# Mutating a minibinder against a Pseudonocardiaceae histidine kinase

The starting design was a 69-residue minibinder with one helix and three strands, laid against the helices of a histidine kinase from Pseudonocardiaceae, possibly a single domain of that protein. All structures and binding outcomes here were computed, not measured, with designs compared by a model's score for the interface.

Target sequence: MTGFLRRTLRWINARPTRLRDPGAVFSQRREELEQVLHDGPALRASSLALELALISMSANDPSLRARIDTAQTGVQQMLDELRNLGERLYPPVLRSSGIESAVRTVAEKQRVLLTLDVLSGESDLITQSRACLLIADHLRSLRPGTAATVKVRGSRKFVRVSITHQVQDQPEPKRHWAVIRCG

Starting binder: GMSKKELKRLRKQIKKFFKEAQKKAKEEYEEHGKYESEFSKEFESEEGRKMKLTLYIYFGAEGRMYIYI

Predicted complex (target, then binder):
């Protein structure tokens, strides 16, 4: 055993990168942030959009209506951005259709060429949600056109995630992994 | 241009549209698992000027309804 630490240095080449498990508290916090985002700025922007539409209907001056319509377009763009942020904080598809569907949806929106292999039927929903958010965040960091392989293996005690993706103009794939403890 | 009476009428019509859309979205969610819905309606002033409102509704955690215009 004397050379154990020195042999450890010999295998330090090209190790896969560990992804950080956000934990159950962080998953709950993301859901709470979606509510705050909606209940605050999204509702206020929706009220502004409605008021602008009503003012535009009552304005007789075409120049004034054009300015109001420009403001309306700006508010609508802000609402679209707020909705997109909320969906990224906690994907609704995860609740209704499970981790496989949620991951495929993210990959399609990001235009990632996805190979997905999921065996996780024994793990609880909270642990699956943490795995899904971790995978989704990583996929959103990839350039469009990236080919990625995602594997999920679950048990009652653990969910194991691996993500391997190619990078254009680089010969070596990047590898990422996480182990998420249930409970 | 728009009178207080006409504005009150339009706001009442918009409230009715929102209430009906929310009810329909909730029924579709509870009965068919539809987690996203979109509803549109056109409104007209007495002068003939029109506007269209589109309501986006989706359901998140614990069945919480989120509404965007």
């Amino acid at each position: 055993m004397t050379g154990f630490l020195r042999r450890t240095l010999r295998w330090i080449n090209a190790r896969p990168t560990r992804l950080r498990d956000p934990g159950a508290v962080f998953s709950q916090r993301r859901e709470e942030l979606e509510q705050v985002l909606h209940d605050g700025p999204a509702l206020r922007a929706s009220s502004l959009a409605l008021e602008l539409a009503l003012i535009s209907m009552s304005a007789n001056d075409p120049s004034l209506r054009a300015r109001i319509d420009t403001a309306q377009t700006g508010v609508q763009q802000m609402l679209d951005e707020l909705r997109n942020l909320g969906e990224r904080l906690y994907p609704p598809v995860l609740r209704s259709s499970g981790i496989e569907s949620a991951v495929r949806t993210v990959a399609e929106k990001q235009r990632v060429l996805l190979t997905l292999d999921v065996l996780s039927g024994e793990s609880d929903l909270i642990t699956q949600s943490r795995a899904c958010l971790l995978i989704a965040d990583h996929l959103r960091s990839l350039r469009p056109g990236t080919a990625a392989t995602v594997k999920v293996r679950g048990s009652r005690k653990f969910v194991r995630v691996s993500i391997t993706h190619q990078v254009q103009d680089q010969p070596e794939p990047k590898r990422h992994w996480a182990v998420i403890r249930c409970g | 241009g728009m009178s207080k009476k006409e504005l009150k009428r339009l706001r009442k019509q918009i409230k009715k549209f929102f209430k009906e859309a929310q009810k329909k979205a909730k029924e579709e969610y509870e009965e068919h698992g539809k987690y996203e819905s979109e509803f549109s309606k056109e409104f007209e002033s007495e002068e003939g000027r029109k506007m269209k409102l589109t309501l986006y509704i989706y359901f998140g955690a614990e069945g919480r309804m989120y509404i965007y215009i």

The binder's helix (L7, L10, I14) and second strand (R49, M51, L53) covered a hydrophobic patch formed by target L50, A53, L54 and M57. Its third strand ran along the target's surface, setting Y66 and Y68 near target H38. Farther along, binder Y35 and Y58 met target P92. This design was the first baseline, and any mutant that outscored the baseline replaced it.

## 1. F43L/Y66K

F43L/Y66K scored far below the baseline, and the mutant could not be placed reliably on the target. Binder F43, in the first strand, had only grazed target M57, whereas Y66 had rested against target E34, Q35 and H38. Losing the tyrosine seemed the likelier cause, though the two mutations were not separated.

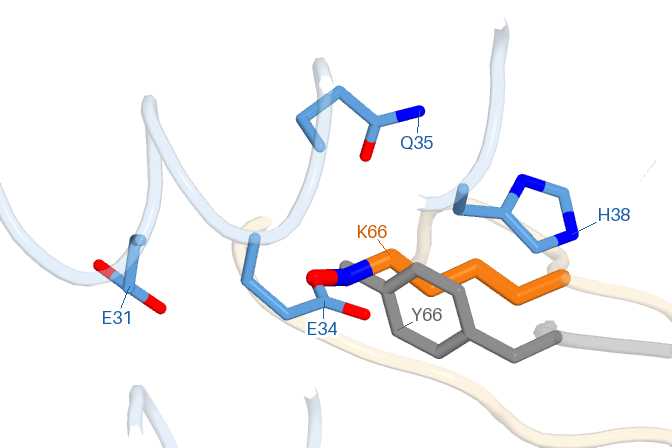
Y66K near target E31, E34, Q35 and H38, with the old side chain gray, the new one orange and target residues blue. Throughout, dashed lines are the polar contacts of just the one model drawn; only those that persist from model to model count as bonds in the text.

## 2. R11Y/Y68S

R11Y/Y68S also brought a large predicted loss, with no dependable binding mode. Binder R11, on the helix, had formed a salt bridge with target E51, and Y68 had nestled among target H38, A42, L82 and R83. Serine was probably too small to fill the ring's place, and the missing charge may have contributed.

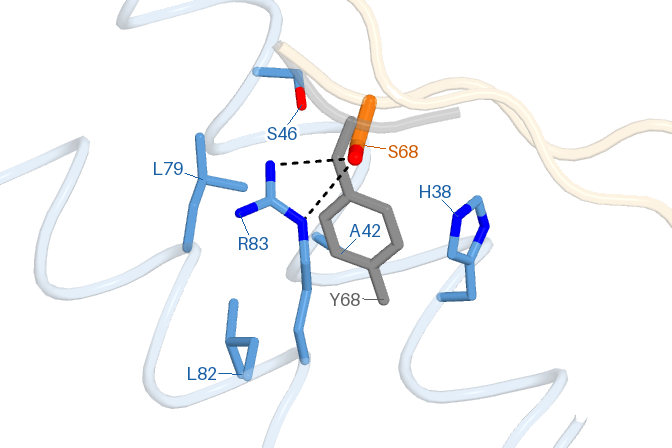
Y68S among target H38, A42, L82 and R83.

## 3. L7F/Y58Q

L7F/Y58Q scored about level with the baseline and was not kept. On the binder's helix, phenylalanine met target L54 just as leucine had. In the second strand, Q58 traded the tyrosine's contacts with target E34 and P92 for contact with target R83 and a hydrogen bond to target E87. Neither original side chain appeared essential.

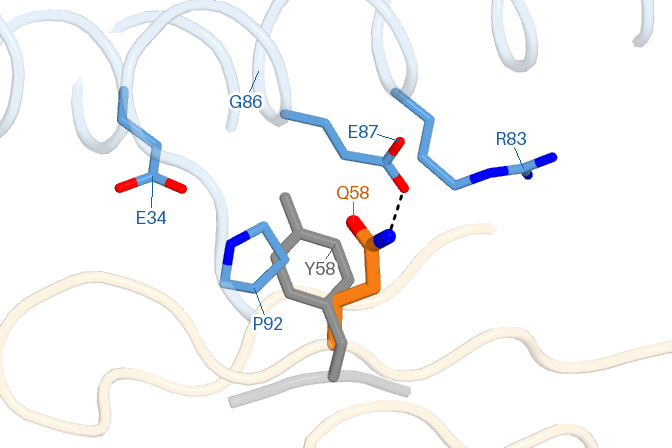
Y58Q with target E34, R83, E87 and P92.

## 4. R49L/A61L/Y66F/I67V

R49L/A61L/Y66F/I67V was predicted to diminish binding. Binder L49 still touched target M57 but lacked arginine's hydrogen bond to its backbone. F66 and V67 preserved their predecessors' contacts, and the binder's loop residue L61 reached target Y90, R95 and S129. That added surface may not have repaid the lost bond, especially as binder I69 also lost its backbone bond to target S46.

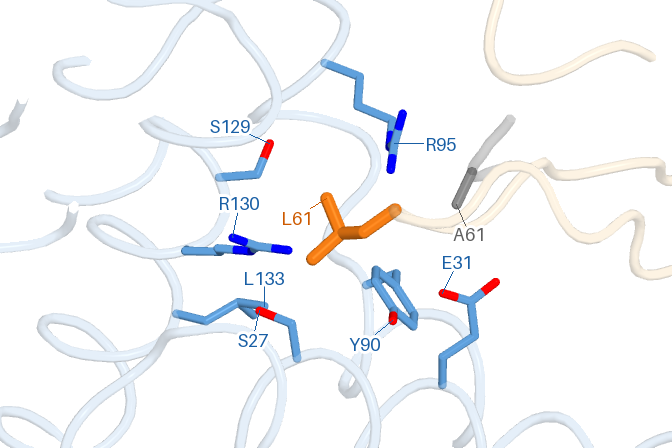
A61L near target E31, Y90, R95 and S129.

## 5. M51W/I69Y

Computed binding went down sharply with M51W/I69Y, and no trustworthy complex emerged. Binder M51 had lain against target A53 and M57, and the terminal I69 against target S46. Either large ring might have crowded the target helix, but without a reliable structure that remained a guess.

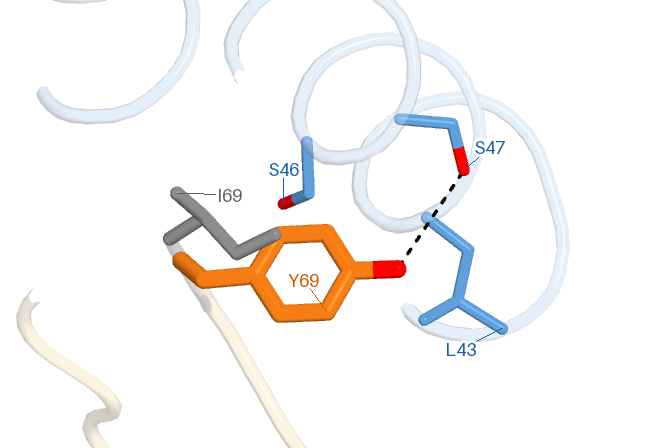
I69Y beside target L43, S46 and S47.

## 6. G1S/R11K/Y58I/E62K

G1S/R11K/Y58I/E62K scored above the baseline and replaced it. The mutated sites did little to explain why. Binder K11 stayed on target L54 but lost the salt bridge to target E51, I58 gave up the hydrogen bond to target E34, and S1 and K62 only skimmed the surface. The benefit may have arisen elsewhere, as binder L10 reached target L54, while binder A61 and Y68 gained hydrogen bonds to target E34 and H38, respectively.

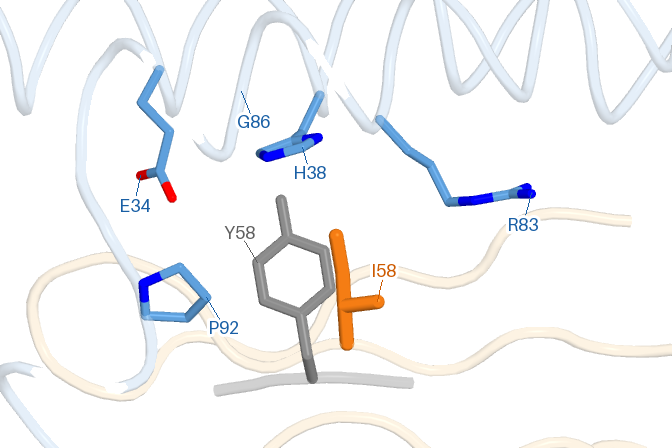
Y58I with target E34, H38, R83 and P92.

## 7. L53F/R64E

L53F/R64E was far inferior by the score. Binder F53 kept its contact with target L50 and added target A53. In the third strand, however, R64 had been hydrogen-bonded to target Q35 and paired with target D39. Glutamate lost both interactions and put a negative charge beside that aspartate, making repulsion a plausible explanation.

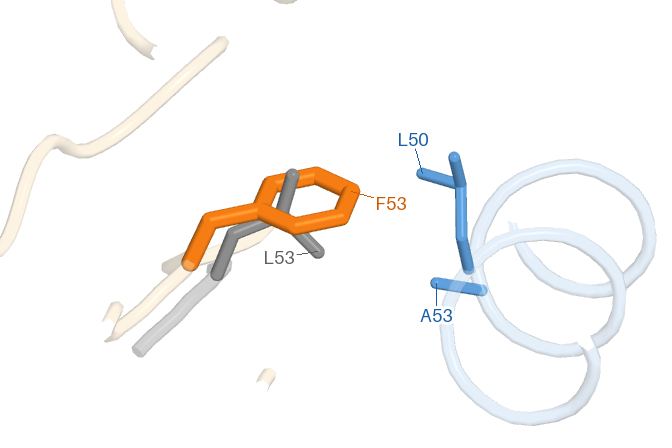
L53F against target L50 and A53.

## 8. M65I/I69V

M65I/I69V gave a predicted gain, and both mutations were carried forward. The binder shifted on the target, its terminal residue leaving target S46 to settle against target A49, A53 and Q72. Binder position 65, previously without a steady partner, formed a backbone hydrogen bond to target H38. Binder I58 also reached target P92, and R64 paired with target E34. The gain probably reflected this reseating as a whole.

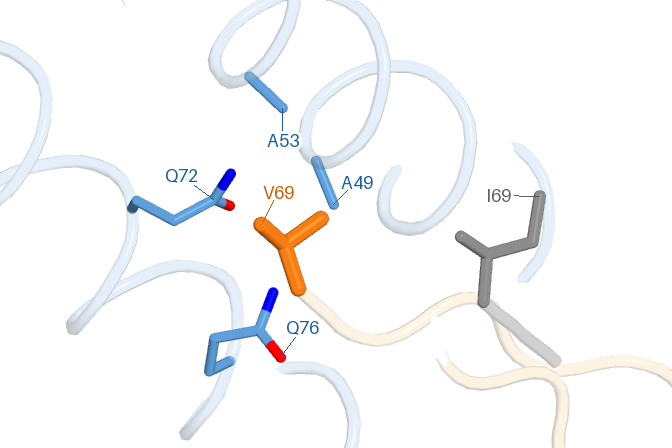
I69V near target A49, A53, Q72 and Q76, with the old binder laid onto the new pose.

## 9. F43V/R49A

F43V/R49A scored below the new baseline. Binder position 43 was peripheral with either side chain. R49, by contrast, had hydrogen-bonded to target N60 and the backbone of target M57 and A59, where the helix gives way to a loop. Alanine kept only a nonpolar contact with target M57, so the missing bonds were the likely cost.

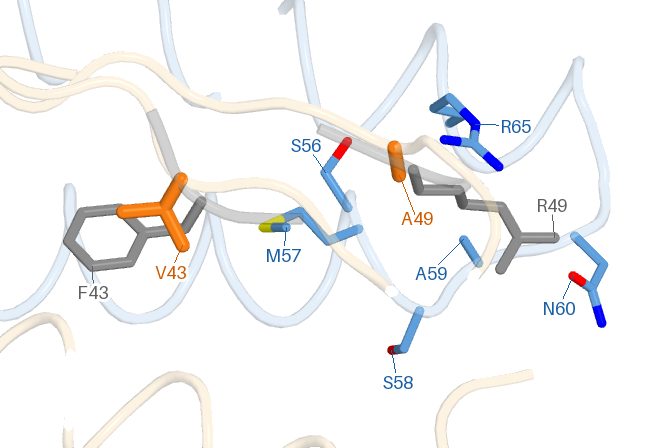
R49A and F43V with target M57, A59, N60 and R65.

## 10. S1L/R64N

With S1L/R64N, computed binding went down. The binder's first residue held target N60 through its backbone regardless of side chain. N64 stayed against target H38 but replaced the salt bridge to target E34 with a neutral hydrogen bond. This suggested that a positive charge there was useful despite the nearby target R95.

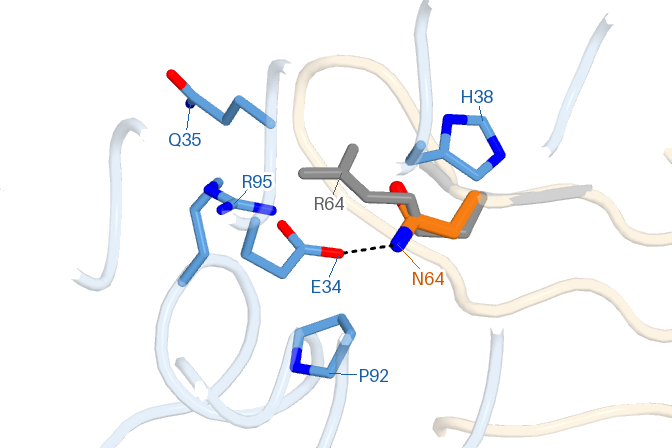
R64N among target E34, H38, P92 and R95.

## 11. Y35A/M51F

Y35A/M51F was predicted to boost binding and became the baseline. Binder F51 retained methionine's contacts with target A53 and M57 and extended to target L54, a good match of flat ring to hydrophobic patch. Trimming the binder's loop residue Y35 gave up target V93, while binder Y29 and F59 gained hydrogen bonds to target S96, perhaps because room had opened. Either mutation could have supplied the gain.

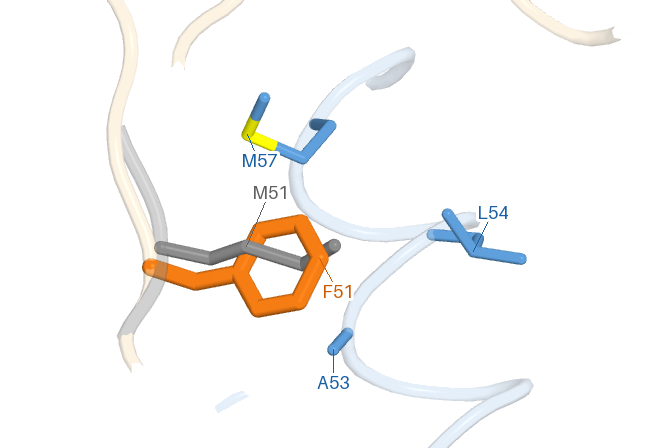
M51F against target A53, L54 and M57.

## 12. R49E/I65N

R49E/I65N produced a large predicted loss. Binder E49 made a salt bridge with target R65, seemingly a better match than two neighboring arginines. But a carboxylate cannot donate hydrogen bonds to backbone carbonyls, and those to target M57 and A59 disappeared. Binder N65 also lost the backbone bond to target H38, and R64 switched from target E34 to D39. The new charge pairs apparently could not compensate.

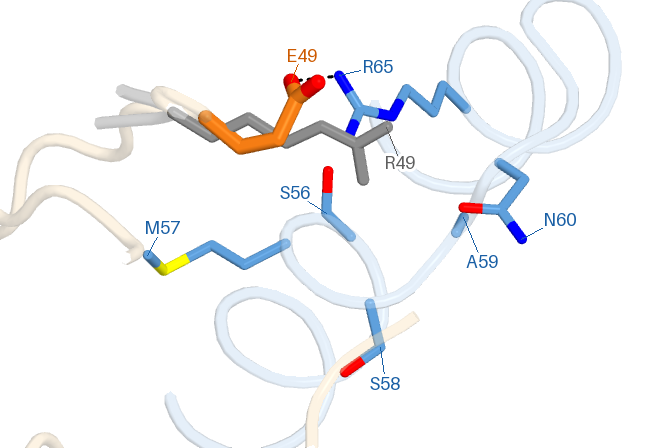
R49E near target M57, A59 and R65.

## 13. E36H/F51W/I67Q/Y68A

E36H/F51W/I67Q/Y68A scored far below the baseline, leaving the binder's placement uncertain. Binder E36 had touched target V93, F51 had covered the hydrophobic patch, and I67 had held target S46. Y68 by then lay along target Q76 and L79, hydrogen-bonded to target D80 and R83. Blame could not be apportioned, but tryptophan at 51 and a small residue at 68 had each accompanied such a collapse before.

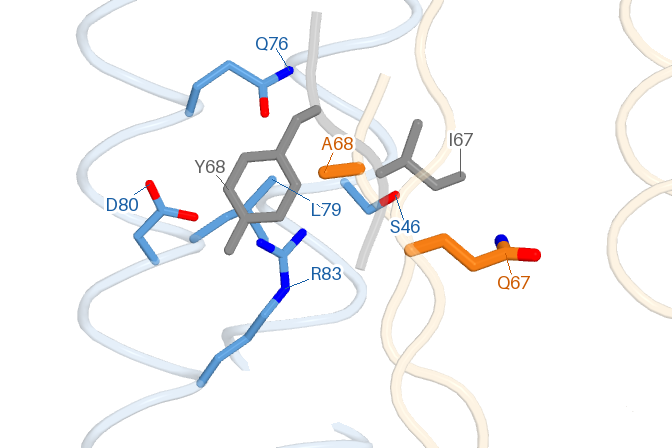
Y68A and I67Q with target S46, Q76, L79, D80 and R83.

## 14. K11V/F51Q

Computed binding fell steeply with K11V/F51Q. The short V11 scarcely reached target L54, and binder positions 10 and 51 lost that residue too. Q51 did form hydrogen bonds to target S56 and Q72, but these seemed a poor exchange for covering the leucine.

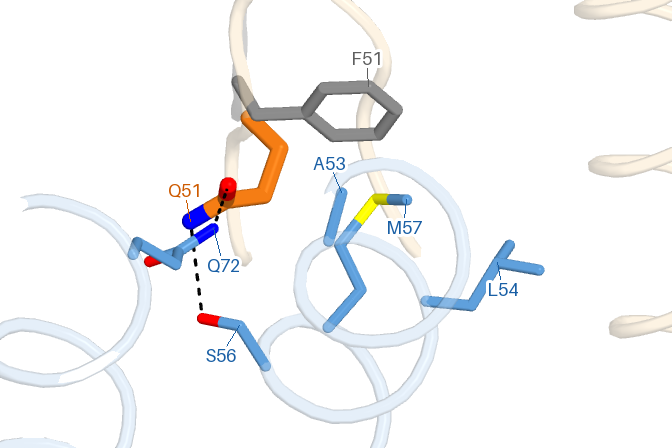
F51Q beside target A53, L54, S56, M57 and Q72.

## 15. M2F/F43W/Y66K/I67K

M2F/F43W/Y66K/I67K was greatly inferior by the score. Binder F2 remained on target M57, and W43 found no steady partner. K66 gained a salt bridge to target E34 but left target A42 and R83, while K67 lost the backbone bond to target S46. The whole binder moved, suggesting that the lysines had unseated the third strand.

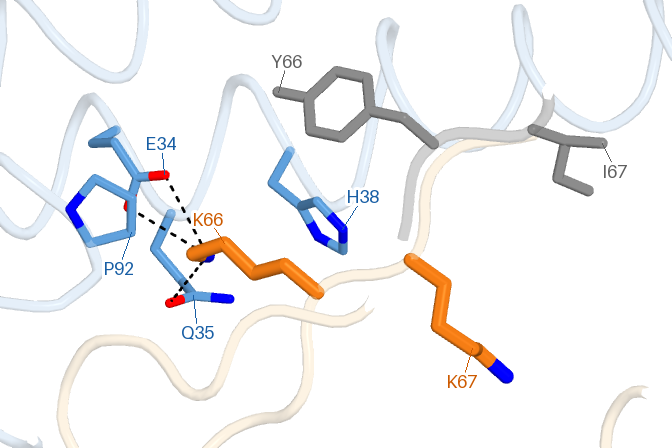
Y66K and I67K near target E34, Q35, H38 and P92, with the old binder laid onto the new pose.

## 16. Y66M/V69Y

Y66M/V69Y was predicted to diminish binding severely. Binder M66 kept target R83 but no longer covered target H38 and A42. Y69 held its backbone bond to target Q76 yet lost target A49, and binder F51 slipped off target L54. Both the missing ring at 66 and the extra bulk at 69 may have loosened the fit.

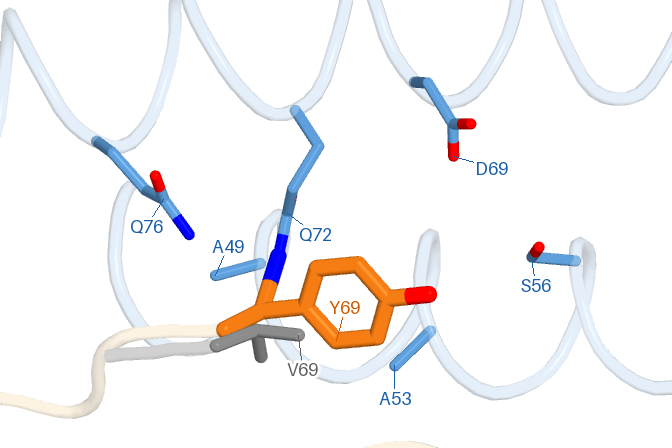
V69Y among target A49, A53, Q72 and Q76.

## 17. S1Y/Y68Q

S1Y/Y68Q scored below the baseline. The binder's first residue again kept its backbone bond to target N60. Q68 preserved the hydrogen bond to target D80 but lost the one to target R83, along with the ring's contacts with target Q76 and L79. Glutamine seemed to do only part of tyrosine's job.

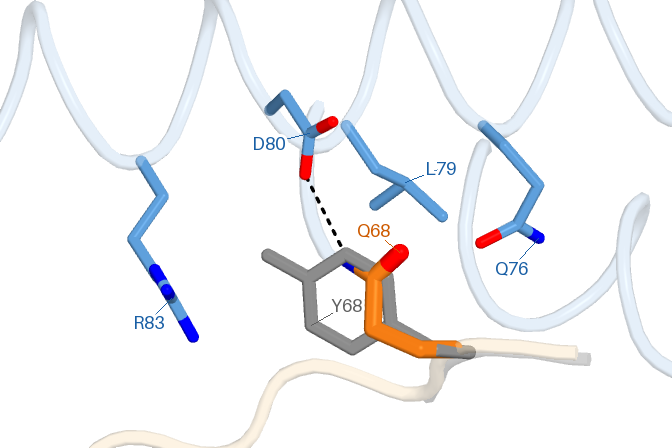
Y68Q with target Q76, L79, D80 and R83.

## The best design and what the predictions favored

Mutant 11 was the best overall, carrying G1S/R11K/Y35A/M51F/Y58I/E62K/M65I/I69V. It scored far above the starting design, and its interface was predicted with confidence.

Final binder: SMSKKELKRLKKQIKKFFKEAQKKAKEEYEEHGKAESEFSKEFESEEGRKFKLTLYIIFGAKGRIYIYV

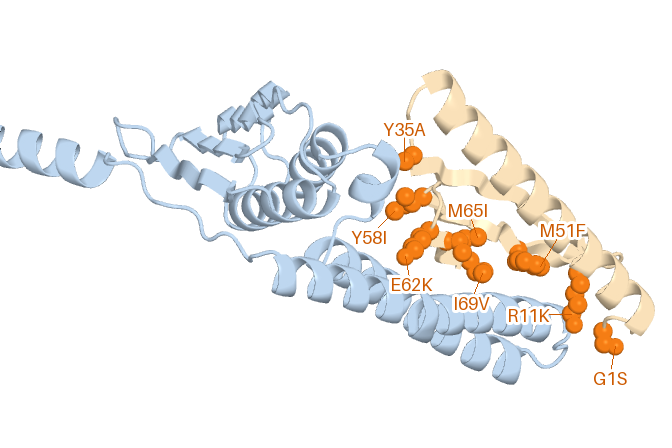
The final complex, with the target pale blue, the binder pale orange and side chains that differ from the start as orange spheres.

Every mutant combined several changes, so the preferences of single positions remained inferences. The predictions favored nonpolar cover for target L50, A53, L54 and M57, supplied by binder M2, L7, L10, I14, F51, L53 and the long stem of K11. Phenylalanine suited position 51, whereas the bulkier tryptophan and polar glutamine appeared only in large predicted losses.

Along the binder's third strand, they favored tyrosine at 66, against target H38, A42 and R83, and at 68, where it combined ring contacts with hydrogen bonds to target D80 and R83. Isoleucines at 65 and 67 went with backbone bonds to target H38 and S46, and a compact valine suited the terminus. Two binder arginines flanked this region, R49 donating hydrogen bonds to the backbone at the end of a target helix and R64 pairing with target E34. Positions 1 and 43 offered little side-chain contact, and 58 appeared tolerant.

The predictions argued against removing either tyrosine ring at 66 or 68, putting a large aromatic at 69, placing polar residues at 65 or 67, or replacing R49 or R64. They also disfavored accepting a new salt bridge or hydrogen bond at the price of nonpolar cover or existing backbone bonds.